# Mutational analysis of a nanobody against ribosomal protein uL14

The target was large ribosomal subunit protein uL14 from *Fusobacterium nucleatum* subsp. *nucleatum*.

Target sequence: MVQQQTILNVADNSGAKKLMVIRVLGGSRKRFGKIGDIVVASVKEAIPGGNVKKGDIVKAVIVRTRKETRRDDGSYIKFDDNAGVVINNNNEPRATRIFGPVARELRARNFMKILSLAIEVI

Starting nanobody, numbered sequentially: DVQLVESGGGLVQPGGSLRLSCAASGFILNDYTNGWFRQAPGKEREFIGAISKGGRAEFYAISEKGRFTISRDNSKNTLYLQMNSLRPEDTAVYYCAKTDESLTKYPSLYDYWGQGTLVTVSS

Here is the predicted structure of the unmutated complex.
């Protein structure tokens, strides 16, 4: 379950490797993030010499969760990690490549660029 | 030759547990999507759940609702289905299958199937 202090793997080539969730956006009382929710996070690990540095504050969209995501037909999917993609203020990915699978639920939240860059949409 | 061999089926009482195994030979399970299906007498083959290539994601049918768990032991090249809280309606032949597709519930997209193992839930 994604919430404050959750560590996200970064599923893109932005330069960040690990993020720590500071806050889940979407209301003053929102505590838990689902696939397609946006978080404010601090960079906990980054590639040396990259454009994103440890300690930076970024926005990211959740693209994978360990907690199950229920679908309209009642089936459900869960991933082996919690992962995010770093986004800019226009909610577009800052990176050019997405690593690993992303959940198809991103379509309903209008993250179409992320879906187009992903090799696998589950 | 590609083979999938299910085992671990048998007679079990309602409320009991059973773990099915699916041993693979001729390929590496982790490189493929692996699924579990079942077929009760007079019914169509029913999807139970699947685990993706590399184990990155698991997908389950609603009818199992947390009672069944898929796992894979790559060192033994074996897929497992842990079944808990068994009910008489779980009586069926259970099949494992593989596909090169992403996670899918559709039997027609699976290209290799085991022979099945019978699970009977009855007092």
């Amino acid at each position: 379950m994604v919430q404050q202090q959750t560590i996200l793997n970064v599923a893109d080539n932005s330069g960040a490797k690990k993020l720590m969730v500071i806050r889940v956006l979407g209301g003053s009382r929102k505590r838990f993030g689902k696939i397609g929710d946006i978080v404010v996070a601090s960079v906990k690990e980054a590639i040396p010499g990259g454009n994103v540095k440890k300690g930076d504050i970024v926005k990211a969209v959740i693209v994978r969760t360990r907690k199950e995501t229920r679908r309209d037909d009642g089936s459900y999917i869960k991933f082996d990690d919690n992962a995010g993609v770093v986004i800019n203020n226009n909610n577009e990915p800052r990176a050019t490549r997405i690593f690993g699978p992303v959940a198809r639920e991103l379509r309903a939240r209008n993250f179409m660029k992320i879906l187009s860059l992903a090799i696998e949409v589950i | 030759d590609v083979q999938l061999v299910e085992s671990g089926g048998g007679l079990v009482q309602p409320g009991g547990s059973l773990r099915l195994s699916c041993a693979a030979s001729g390929f590496i399970l982790n490189d493929y999507t692996n699924g579990w299906f079942r077929q009760a007498p007079g019914k169509e083959r029913e999807f139970i759940g699947a685990i993706s290539k590399g184990g990155r994601a698991e997908f389950y049918a609603i009818s199992e609702k947390g009672r069944f768990t898929i796992s894979r032991d790559n060192s033994k090249n074996t897929l497992y289905l842990q079944m808990n809280s068994l009910r008489p309606e779980d009586t069926a032949v259970y099949y494992c299958a593989k596909t090169d597709e992403s996670l899918t519930k559709y039997p027609s997209l699976y290209d290799y199937w085991g022979q099945g193992t019978l699970v009977t839930v009855s007092s």

All structures and binding effects described here were predicted by computation, and none was measured experimentally.

## The CDR loops and target residues 75–77

Candidate 1, N30D/S108E, was predicted to be about as potent a binder as its parent, the starting design. Neither position 30 in CDR1 nor position 108 in CDR3 held a stable contact before or after, so the new carboxylates apparently found no partner. Binder S102 lost its hydrogen bond to target E120, and the parent was kept.

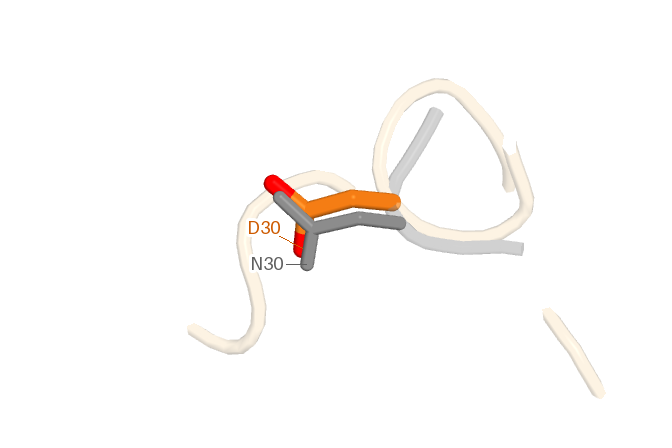
N30D is shown with the old side chain gray and the new one orange, with no target residue (blue in other close-ups) near enough to draw. Only one of the repeated predictions is pictured each time, with dashes for its possible hydrogen bonds; a bond that most other predictions lack is treated as absent in the text.

Candidate 2, N30S/F59V/L109E, was modelled as binding far better and became the parent. In CDR2, F59 had rested against target S75, Y76 and I77, whereas valine touched only I77. Binder I62 gained contact with target S75, binder E58 stopped packing against target K78, and binder K105 exchanged its salt bridge with target D73 for packing and a hydrogen bond to that residue's backbone. Since positions 30 and 109 made no lasting contact, a better fit of the compact valine was the likeliest explanation, although it was not tested alone.

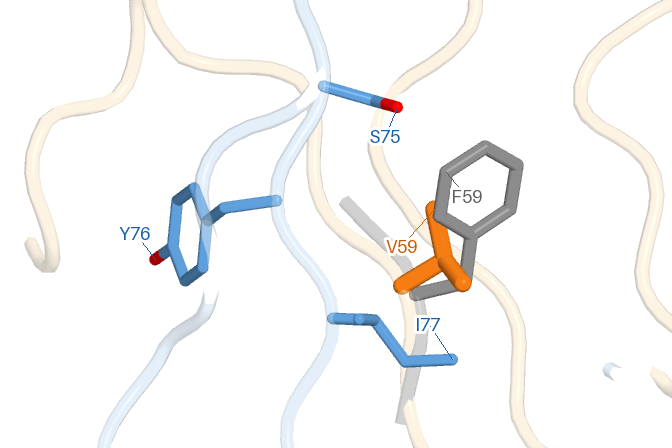
F59V is shown beside target S75, Y76 and I77.

## Target residues 120–122 and the binder's CDR1

Candidate 3, D31S/K53R/S102R, was judged equivalent to the parent in predicted binding and was not adopted. R53 in CDR2 formed a salt bridge with target E120, which lysine had not engaged, and binder A57 reached target I122. However, R102 in CDR3 brought positive charge near target R104, where serine had only grazed target residues 120–122. Attraction and repulsion may have cancelled, while position 31 stayed out of contact.

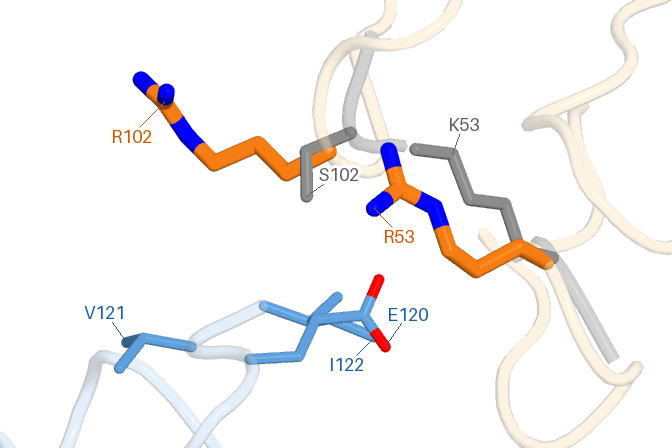
S102R and K53R are shown with target E120, V121 and I122.

Candidate 4, G55R/S102V/L103I, looked like a far worse binder in the model. R55 in CDR2 only brushed target D80, as glycine had. In CDR3, V102 settled against target E120 and I103 kept leucine's contact with target I122. The contacts that binder I62 and K105 had gained in candidate 2 were reversed, suggesting a wider shift that could not be assigned to one mutation.

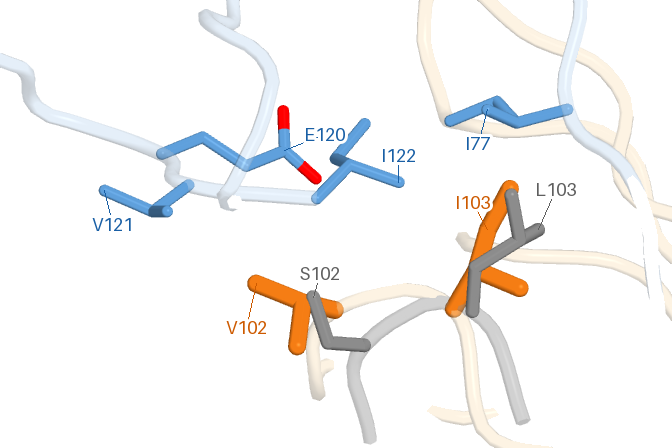
S102V and L103I are shown with target I77, E120, V121 and I122.

Carrying D31S/Y32S/N34T, candidate 5 was slightly improved in predicted binding and became the parent. None of these CDR1 positions engaged the target consistently in either form, so direct contacts did not explain the gain.

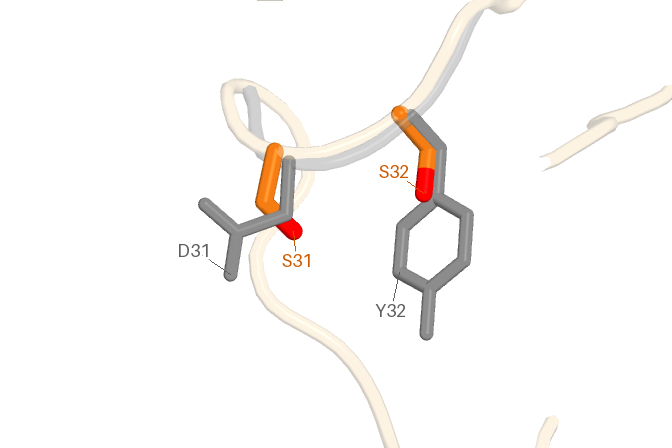
D31S and Y32S are shown, with no target residue close enough to draw.

## The CDR2 backbone along target residues 76–80

In candidate 6, G55K/E58D/V59N seemed to diminish predicted affinity sharply. In the parent, G55 had skimmed target D80, E58 had paired its backbone with target K78, and V59 had covered target I77. The mutant could not be placed reliably. Aspartate and asparagine are poor strand formers and may have disturbed the pairing, though the lysine could also have contributed.

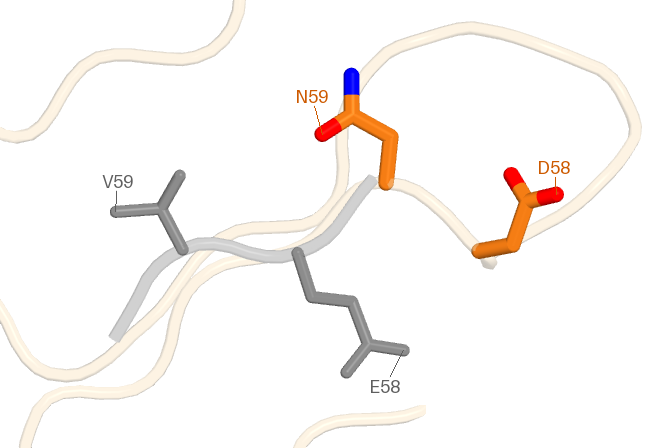
E58D and V59N are shown with the old binder laid onto the new pose and no target residue near enough to draw.

Candidate 7, V59F/S102T, was predicted to be a far less potent binder. T102 formed a hydrogen bond with target E120, which serine had hardly reached, but F59 lay on target S75 and Y76 instead of I77. Although neighbouring framework residues gained contacts, binder I62 lost its hold on target R70 and G74. The larger ring plausibly displaced this segment.

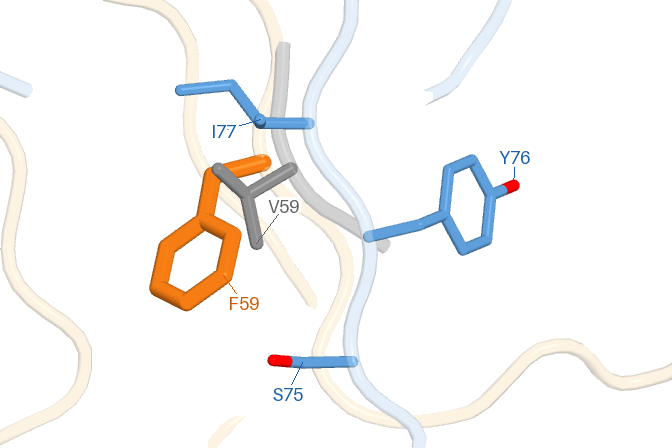
V59F is shown beside target S75, Y76 and I77.

Candidate 8, G55R/E58T/L103A, was computed to bind far worse. No dependable pose emerged, leaving the new contacts unknown. Alanine probably could not replace L103 against target I122, but the bulkier residue near target D80 or the threonine opposite target K78 could equally have mattered.

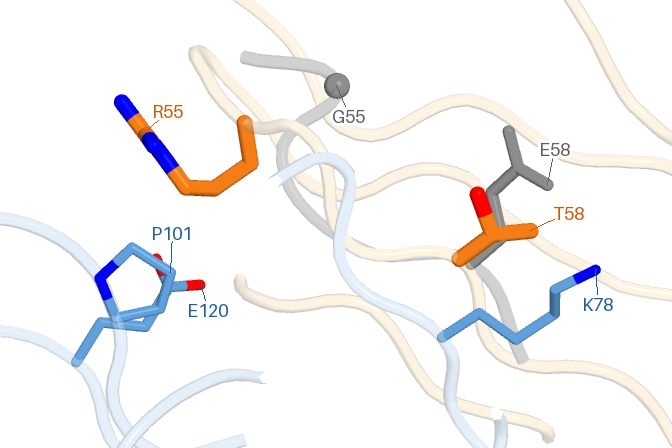
E58T and G55R are shown with target K78, P101 and E120.

Candidate 9, R56K/A57I, was judged far worse in predicted binding. Binder R56 had formed salt bridges with target D80 and D81 and lain against P101, while binder A57 had nestled among target I77, F79 and I122. The new pose was uncertain. Lysine may have been unable to span both carboxylates as arginine's broad guanidinium did, or isoleucine may have overfilled the space around alanine.

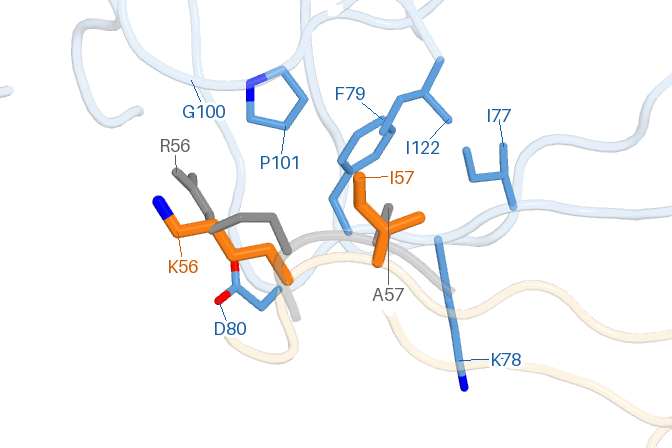
R56K and A57I are shown with target I77, F79, D80, P101 and I122, among others.

## CDR2 and CDR3 around target I77 and I122

Candidate 10, E58L/L103Y, looked like a better binder in the model and became the parent. L58 preserved the backbone hydrogen bond with target K78. Y103 kept leucine's packing against target I122 and added a hydrogen bond from its own backbone to target R104. That bond may have helped, even as binder K65 approached the like-charged target R70, but the two mutations were not separated.

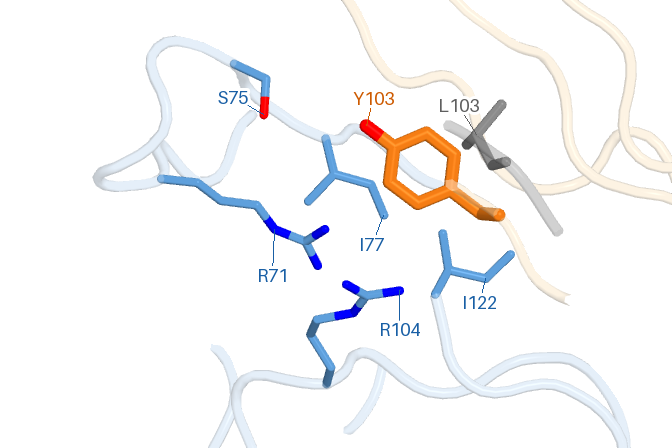
L103Y is shown with target R71, S75, I77, R104 and I122.

Carrying L58E/V59F/Y103L, candidate 11 was severely impaired in predicted binding. E58 gained a salt bridge with target K78, but L103 lacked the bond to target R104, and position 59 moved from target I77 to S75 and Y76. Binder I62 lost its packing with target R70 and its backbone bond to G74. New polar contacts, including a salt bridge from binder K105 to target D73, apparently did not compensate.

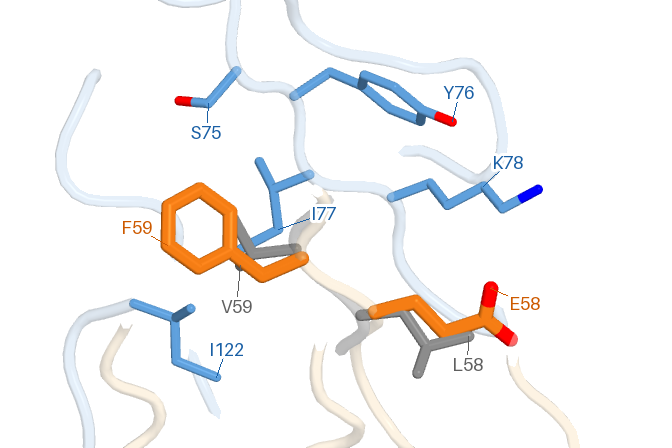
V59F and L58E are shown with target residues 75–78 and I122.

In candidate 12, S30N/L58E/V59F seemed to lower computed affinity. Position 30 remained out of contact, and position 58 kept its backbone pairing. F59 extended beyond target I77 to I122, while binder Y103 left that residue and hydrogen-bonded to target D73. The two rings may have competed for one hydrophobic surface.

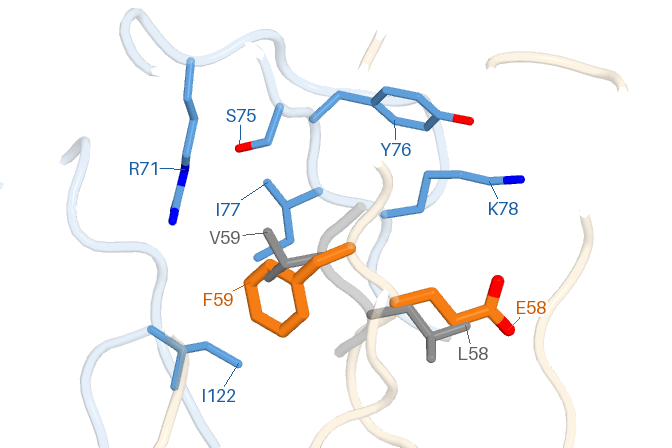
V59F and L58E are shown with target R71, residues 75–78 and I122.

Candidate 13, V59F/Y103L, was expected to bind far less potently than the parent. F59 spread across target S75, Y76 and I77, and L103 touched target I77 and I122. Yet the bond to target R104 disappeared, and binder I62 lost contacts with target R70, G74 and S75. Broader local packing appeared to come at the framework's expense.

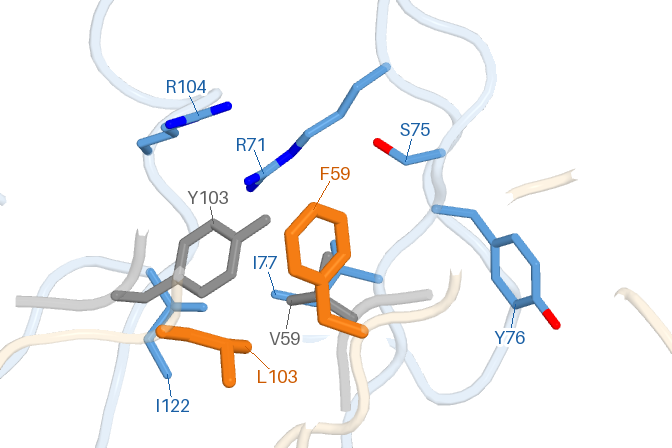
V59F and Y103L are shown with target R71, residues 75–77, R104 and I122.

## CDR2, CDR3 and the target's acidic residues

Candidate 14, I28T/K53W/L58T, was modelled as binding far worse. The parent's K53 lay against target E120 and bonded to it through the binder backbone. W53 also bonded to E120 and additionally touched target I119. T58 kept the pairing with target K78, and position 28 in CDR1 remained uninvolved, so the contacts did not account for the loss.

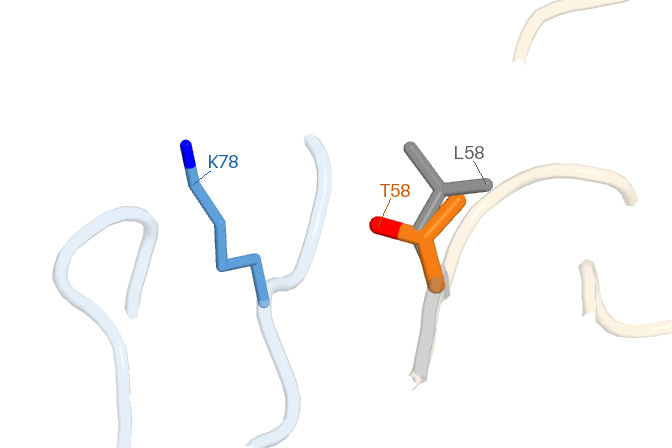
L58T is shown beside target K78.

Candidate 15, K53A/L58T/V59F, was judged far worse in computed binding. A53 gave up most of lysine's contact with target E120, while T58 retained the backbone pairing. As in candidate 12, F59 reached target I122 and binder Y103 withdrew from it, so weakened contact at position 53 may have compounded aromatic crowding.

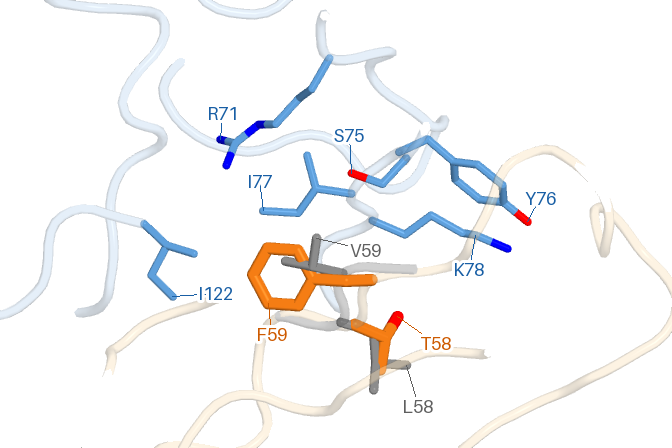
V59F and L58T are shown with target R71, residues 75–78 and I122.

Candidate 16, R56Y/L58N/K105H, looked like a far worse binder in the prediction. It had no trustworthy pose. Tyrosine could not reproduce arginine's salt bridges with target D80 and D81, a plausible cause, but the mutations also replaced the partners of target K78 and D73.

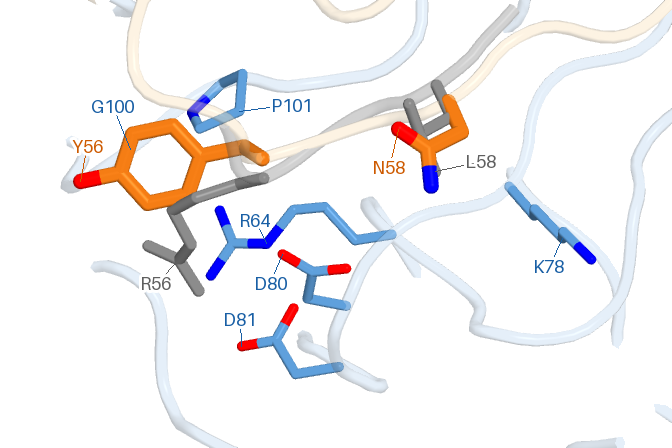
R56Y and L58N are shown with target R64, K78, D80, D81, G100 and P101.

Carrying K53A/V59F/E101R, candidate 17 was impaired in predicted binding. Position 101 in CDR3 made no stable contact in either form, and A53 scarcely reached target E120. F59 again extended to target I122, while binder Y103 turned to target D73 and S75. The loss was smaller than in candidate 15, which could reflect either the retained L58 or the new R101.

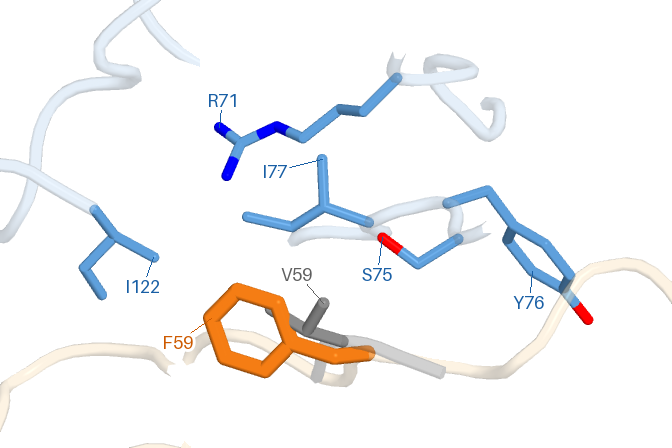
V59F is shown with target R71, residues 75–77 and I122.

## The interface as a whole

Candidate 10 was the best design overall. It carried N30S/D31S/Y32S/N34T/E58L/F59V/L103Y/L109E, had a confidently modelled interface, and was predicted to bind far better than the starting nanobody.

Final sequence: DVQLVESGGGLVQPGGSLRLSCAASGFILSSSTTGWFRQAPGKEREFIGAISKGGRALVYAISEKGRFTISRDNSKNTLYLQMNSLRPEDTAVYYCAKTDESYTKYPSEYDYWGQGTLVTVSS

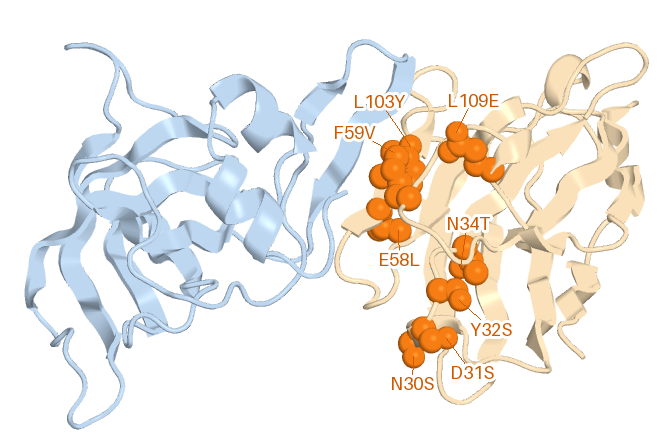
The final complex is shown with the target pale blue, the binder pale orange and the side chains that differ from the start as orange spheres.

The predictions favored a binder that paired its backbone along the target's strand, with binder R56, L58, Y60 and I62 meeting target D80, K78, Y76 and G74, respectively. The preferred side chains were arginine at 56 for target D80 and D81, a small alanine at 57 among hydrophobic residues, leucine at 58, and a compact valine at 59 over target I77. Around this core, binder K53 met target E120, binder Y103 engaged target I122 and R104, and binder K105 held target D73. In the framework, K65 formed a salt bridge with target E68.

Because mutations always came in groups, these preferences remained inferences. The predictions argued most consistently against phenylalanine at 59, since every candidate that restored it fared worse. They also disfavored candidates that replaced R56, enlarged A57, put a basic residue at 55, or placed a short polar residue at 58. Extra salt bridges or hydrogen bonds did not reliably improve predicted binding, which appeared to depend more on preserving the fit of CDR2 and the adjoining framework.